Mutations in a minibinder against a Rhodospirillales heat-shock protein

Target sequence: MAAGGDEDRDWQRLDKWLWCARVAKTRADCSRLVARGAVRLNRQPVDKPHAKLRPGDVMTLALGGPERGSVRVWRILALAGRRGPAPEARALYEDLTEPPPGAPPPAAP

Starting binder sequence: QYSVEKIELLLSAHFDARKARAAFRILREMKRLKEAGREGKRYRRLERRAMRLAAGPDPLDRFFMRHLIRNL

Structure prediction before any mutation:
Amino acid sequence: MAAGGDEDRDWQRLDKWLWCARVAKTRADCSRLVARGAVRLNRQPVDKPHAKLRPGDVMTLALGGPERGSVRVWRILALAGRRGPAPEARALYEDLTEPPPGAPPPAAP
Amino acid sequence: QYSVEKIELLLSAHFDARKARAAFRILREMKRLKEAGREGKRYRRLERRAMRLAAGPDPLDRFFMRHLIRNL
Repeated sequence: MAAGGDEDRDWQRLDKWLWCARVAKTRADCSRLVARGAVRLNRQPVDKPHAKLRPGDVMTLALGGPERGSVRVWRILALAGRRGPAPEARALYEDLTEPPPGAPPPAAP
Repeated sequence: QYSVEKIELLLSAHFDARKARAAFRILREMKRLKEAGREGKRYRRLERRAMRLAAGPDPLDRFFMRHLIRNL
């Protein structure tokens, strides 16, 4: 059963999932974001980058600084197989805050 | 700008039910005042009350509440 490893697990490391969802450019930045308390899962603060994240979880995410930061509330729809292009990343979650003012999807440069 | 329904949804997703209800009453009234062009003393008092509900050890609560208030 070639798919048994992934099917046996209904969770993913939070920092890896955030990276695959394109929350930050590097895995280290995602880990740092979690460690500094910018993430809440299911109404509970999280500070461990290896925390388990599961489909159905609700995440609150603070991006940016205190004066310019934005907040997102996401429902997790799927675990990430890889860090793919932006449309694939956006399919991993439902953005309950969407559309937030001043948070454009990446505009083509 | 978030609708009243969206504000309620976001509050319920972030806070427990009791706190979410308390915050919703405050933000709903603030939104009503803002739409009426009345961002004076009562509006600022309600803002302080909302921020008190978000006061706690987790700074994300303050960011969350401020985000909602900014988008009323």

The site on this heat-shock protein combined strand residues, including Arg40, Thr60, Ala62, Val71 and Val73, with loops carrying Arg43, Pro45, Pro66, Leu96 and Thr97. The 72-residue binder met it mainly through helices 1 and 4 and nearby loops. All structures and binding effects described here were computed, and none was measured.

Step 1. Mutating phenylalanine 64 to glutamine was predicted to be strongly deleterious. In helix 4, the ring had packed against the target's Val71, whereas the mutant could not be placed on the target with confidence. A polar amide was probably a poor substitute beside that hydrophobic side chain. The starting design remained the running best.

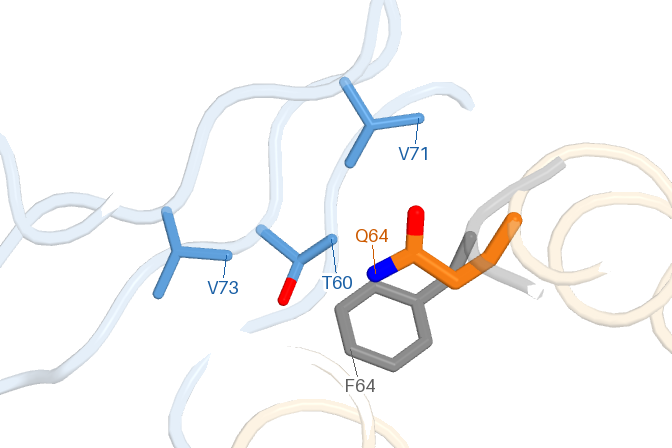
Phenylalanine 64 to glutamine near the target's Thr60, Val71 and Val73, with the old side chain gray, the new one orange and target residues blue. Throughout, dashed lines are the polar contacts of just the one model drawn; the discussion ignores those that don't recur across predictions.

Step 2. With leucine 60 changed to methionine, predicted affinity fell. This helix 4 leucine had rested on the target's Val39, Arg40, Thr60 and Ala62. Methionine reached Ala38 but lost Arg40, suggesting that the compact, branched leucine fitted better than a flexible chain of similar hydrophobicity. Leucine stayed.

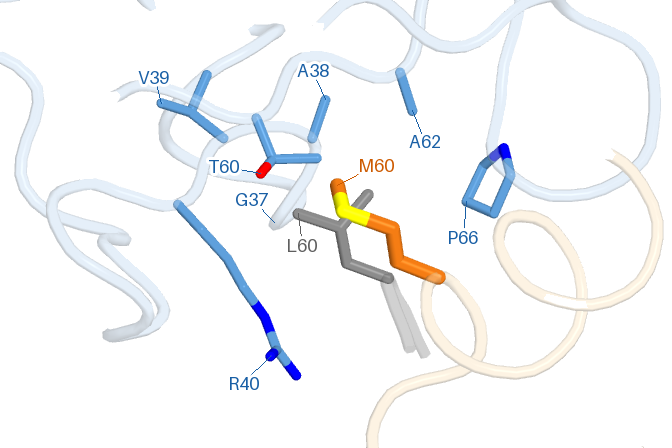
Leucine 60 to methionine, with the target's Ala38, Val39, Arg40, Thr60 and Ala62.

Step 3. Changing aspartate 61 to glutamate gave a design predicted to bind far worse. Asp61, in helix 4, had formed a salt bridge with the target's Arg40, and the mutant yielded no reliable binding mode. Since the charge was preserved, the extra methylene may have misplaced the carboxylate. The mutation was dropped.

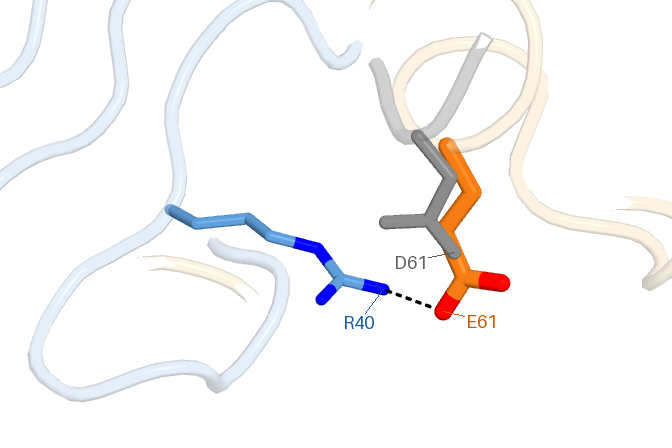
Aspartate 61 to glutamate beside the target's Arg40.

Step 4. The mutation of aspartate 58 to glutamine was predicted to be beneficial. In the loop before helix 4, Asp58 had paired with the target's Arg40 and leaned on Pro45. Glutamine gave up the salt bridge but stayed against the proline, while the binder's Tyr2 gained a hydrogen bond to the backbone of target Thr97. With Asp61 already engaging Arg40, another carboxylate may not have repaid the cost of shedding its water. This design became the running best.

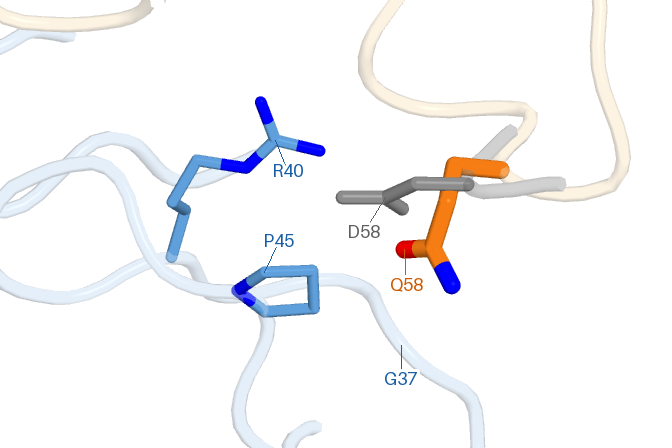
Aspartate 58 to glutamine, with the target's Gly37, Arg40 and Pro45.

Step 5. When phenylalanine 63 was changed to arginine, predicted affinity rose. The helix 4 ring had lain against the target's Pro66 and Glu67. Arginine instead packed on target Ala62 and hydrogen-bonded to the backbone of target Leu63. Either the new contacts or the removal of a rigid ring from beside this loop could have helped. Arg63 joined Gln58 in the running best.

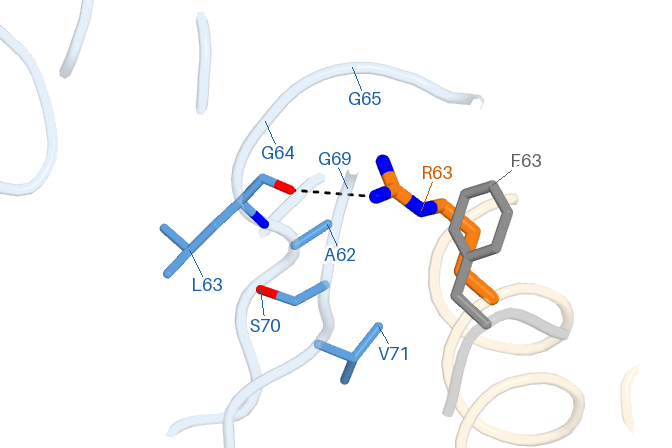
Phenylalanine 63 to arginine, with the target's Ala62, Leu63, Gly64 and Val71.

Step 6. Taking arginine 63 to alanine was predicted to be beneficial. The arginine's contacts disappeared, alanine only grazed the target's Pro66 and Val71, and the binder's Phe64 came off Val71. The contacts did not explain the gain, although a small side chain might have left the target's loop more room, and alanine favors a helix. The running best now carried Gln58 and Ala63.

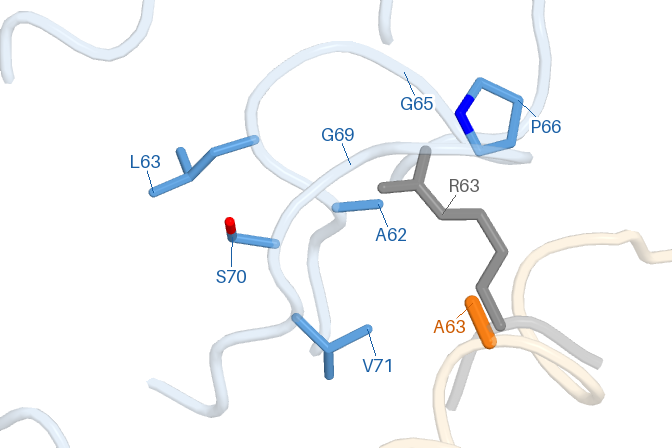
Arginine 63 to alanine, with the target's Ala62, Leu63, Pro66 and Val71.

Step 7. On mutating aspartate 61 to valine, predicted affinity fell sharply. Valine packed against the target's Arg40 but could not pair with its charge. The binder's Gln58 picked up a hydrogen bond to that arginine, apparently a poor replacement for the salt bridge. Asp61 was retained.

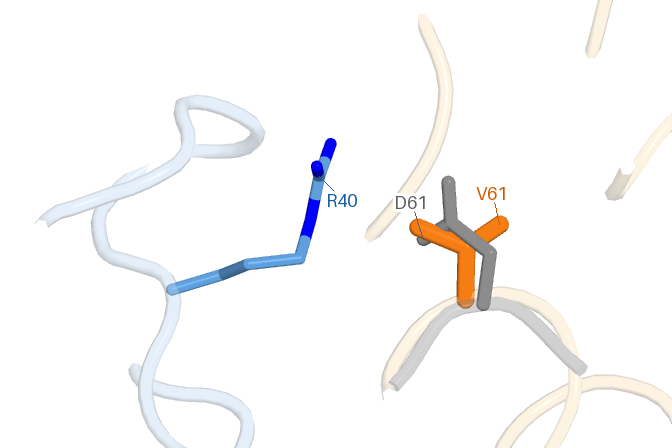
Aspartate 61 to valine beside the target's Arg40.

Step 8. The change of tyrosine 2 to phenylalanine was predicted to be highly deleterious. From the N-terminal loop, tyrosine had both packed on the target's Thr97 and hydrogen-bonded to its backbone. Phenylalanine lost the bond and hardly reached the threonine, so the hydroxyl probably held the ring in place. The running best kept its tyrosine.

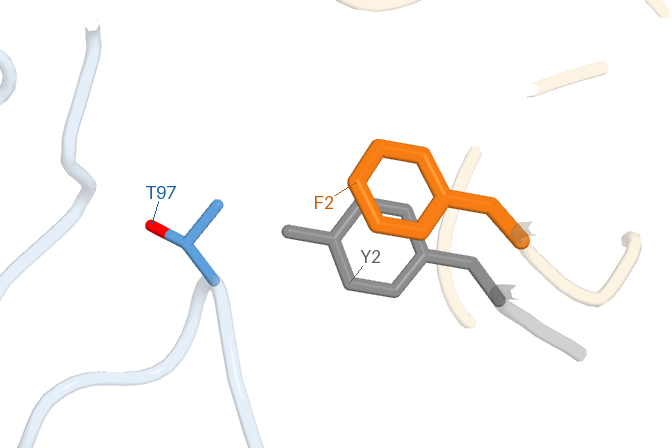
Tyrosine 2 to phenylalanine beside the target's Thr97.

Step 9. With leucine 10 mutated to histidine, the design was predicted to bind much worse. This helix 1 leucine had covered the target's Val73, Leu96 and Thr97, and histidine lost Leu96. Elsewhere, the binder's Tyr2 lost its hydrogen bond and its Leu60 left target Thr60, although Gln58 gained contacts with target Gly37 and Arg40, and Phe64 returned to Val71. A flat, polar ring seemed ill suited to this largely hydrophobic patch, and it was not kept.

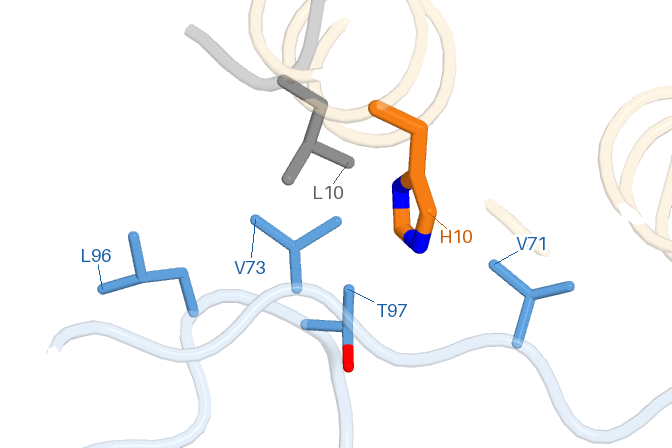
Leucine 10 to histidine, with the target's Val71, Val73, Leu96 and Thr97.

Step 10. Mutating phenylalanine 15 to glutamate lowered predicted affinity. In the loop after helix 1, the ring had only brushed the target's Arg40 and Arg43. Glutamate formed a salt bridge with Arg40 and a main-chain hydrogen bond to Arg43, while the binder's Pro57 and Gln58 added contacts with target Pro45, Gly37 and the Val39 backbone. These gains left the decline unexplained. Possibly the ring supported the binder's own fold, or another acid near Arg40 was unwelcome. Phe15 stayed.

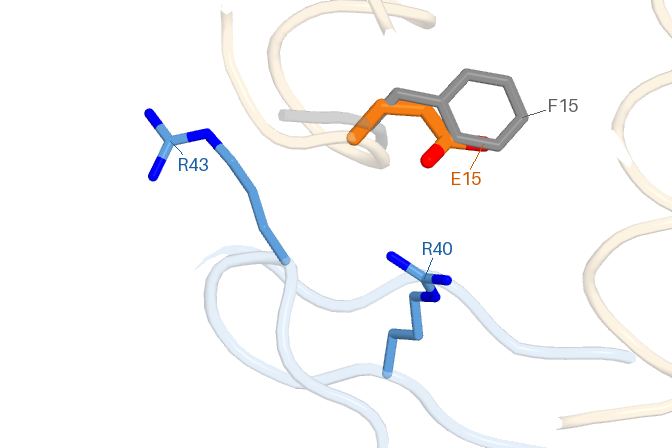
Phenylalanine 15 to glutamate, with the target's Arg40 and Arg43.

Step 11. Changing histidine 14 to serine was predicted to be deleterious. At the end of helix 1, histidine had packed on the target's Arg40 and Thr60, hydrogen-bonding to the threonine and, through its main chain, to the arginine. Serine kept only the bond to Thr60, which suggested that the ring's bulk mattered as well as its polarity. The running best was unchanged.

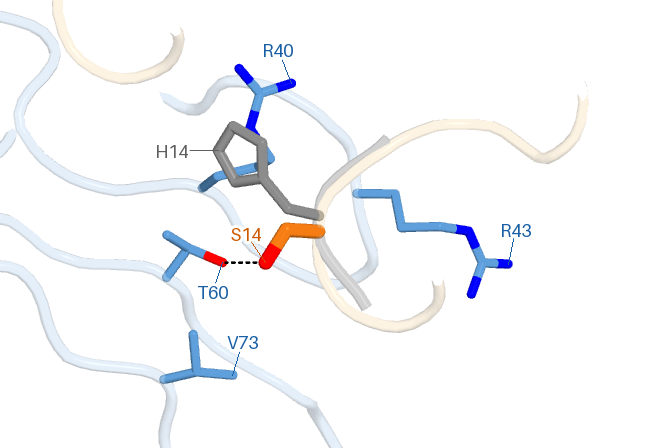
Histidine 14 to serine, with the target's Arg40, Arg43, Thr60 and Val73.

Step 12. After the mutation of alanine 63 to aspartate, predicted affinity fell steeply. Like alanine, aspartate made only glancing contact with the target's Pro66 and Val71, and it also skimmed Ala62. The binder's Gln58 and Phe64 gained packing on target Gly37 and Val71, respectively. The likely costs were an unpaired negative charge among nonpolar residues, not far from target Glu67, and aspartate's low helix propensity. Alanine was kept.

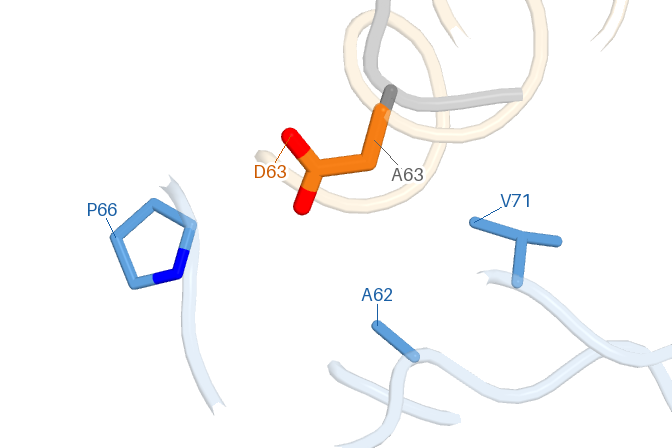
Alanine 63 to aspartate, with the target's Ala62, Pro66 and Val71.

Step 13. The design with aspartate 61 changed to phenylalanine was predicted to bind far worse. Its position on the target was too uncertain for contacts to be read. An aromatic ring can stack on arginine, but here it apparently could not stand in for the salt bridge to target Arg40, and the mutation was discarded.

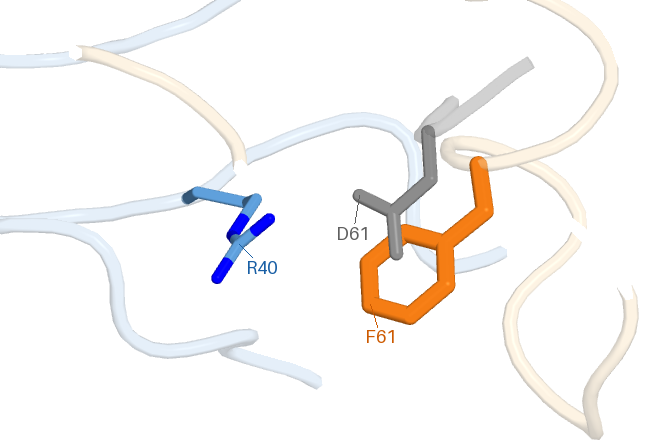
Aspartate 61 to phenylalanine beside the target's Arg40.

Step 14. Mutating aspartate 61 to tryptophan was predicted to be severely deleterious. No dependable complex emerged. Together with glutamate, valine and phenylalanine, this suggested that pairing with the target's Arg40 from this position required both a negative charge and a short reach. Asp61 remained.

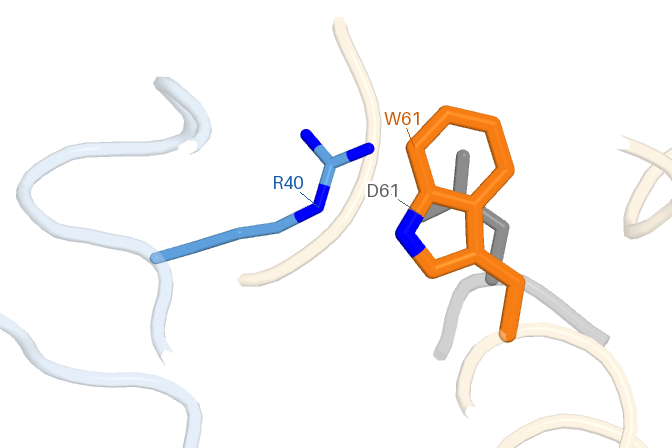
Aspartate 61 to tryptophan beside the target's Arg40.

Step 15. The change of glutamine 58 to tryptophan was predicted to be roughly neutral. The indole kept the contact with the target's Pro45 and spread to Gly37 and Asp47, while the binder's His14 gained a hydrogen bond to target Arg40. This loop position seemed to have room for bulk without rewarding it. The running best retained glutamine.

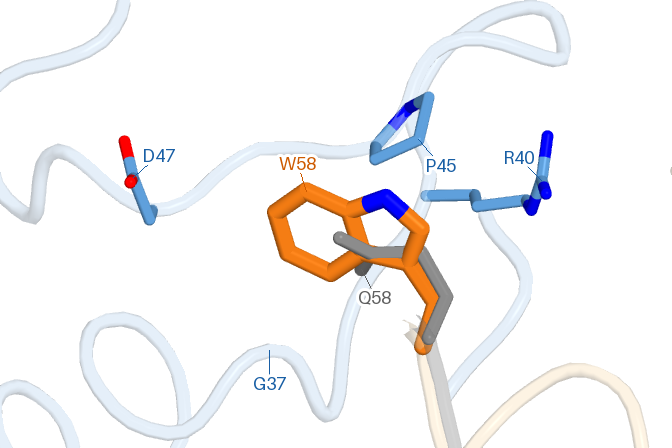
Glutamine 58 to tryptophan, with the target's Gly37, Arg40, Pro45 and Asp47.

Step 16. With leucine 10 changed to isoleucine, predicted affinity fell markedly. Like histidine, isoleucine held the target's Val73 and Thr97 but missed Leu96. The binder's Leu60 lost target Thr60, while its Phe64 settled on that threonine and Val71. Hydrophobicity alone appeared insufficient, and leucine's branching farther from the backbone probably gave it the reach to Leu96. Leucine was retained.

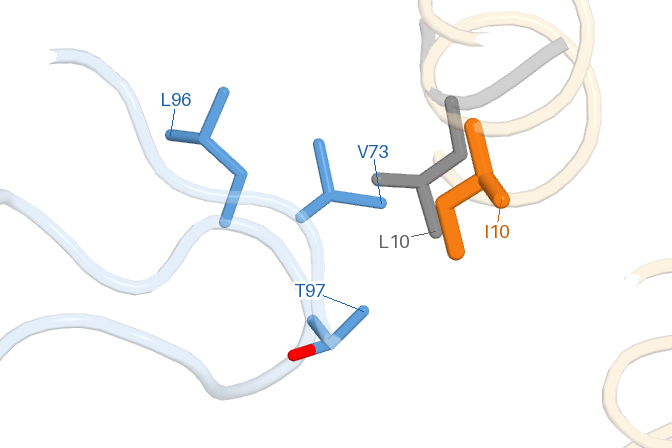
Leucine 10 to isoleucine, with the target's Val73, Leu96 and Thr97.

The best design overall came from step 6 and differed from the start by aspartate 58 to glutamine and phenylalanine 63 to alanine. It was predicted to bind far better than the starting design, with a confidently modelled interface.

Final binder sequence: QYSVEKIELLLSAHFDARKARAAFRILREMKRLKEAGREGKRYRRLERRAMRLAAGPQPLDRAFMRHLIRNL

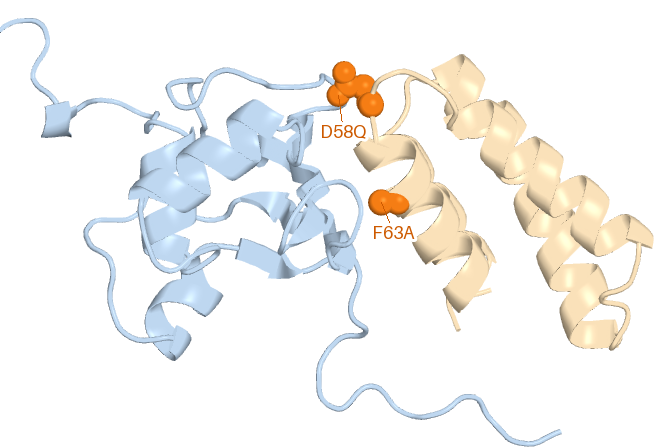
The whole final complex, with the target pale blue, the binder pale orange and the side chains that differ from the start as orange spheres.

For this target, the predictions favored a binder that met Arg40 with a short acid, Asp61, and with the packing and hydrogen bonding of His14. They favored leucine at binder position 10, against target Val73, Leu96 and Thr97, and at position 60, against the surface from Ala38 to Arg40 together with Thr60 and Ala62. Tyr2 appeared to need its hydroxyl for the target's Thr97 backbone. Phenylalanine was preferred to glutamine at binder position 64, though that comparison preceded the loss of its Val71 contact. The binder's Lys6, Ser12, Pro59 and His67 also touched the target but were never varied.

Binder position 63 did best with a small, uncharged side chain, and position 58 with a neutral one, glutamine and tryptophan serving about equally. The predictions argued against acids at positions 15, 58 and 63, even where they made a salt bridge to the target's Arg40. They also argued against shrinking His14 to serine, and against seemingly conservative swaps at positions 2, 10, 60 and 61, where exact length, shape or a single hydroxyl appeared to matter.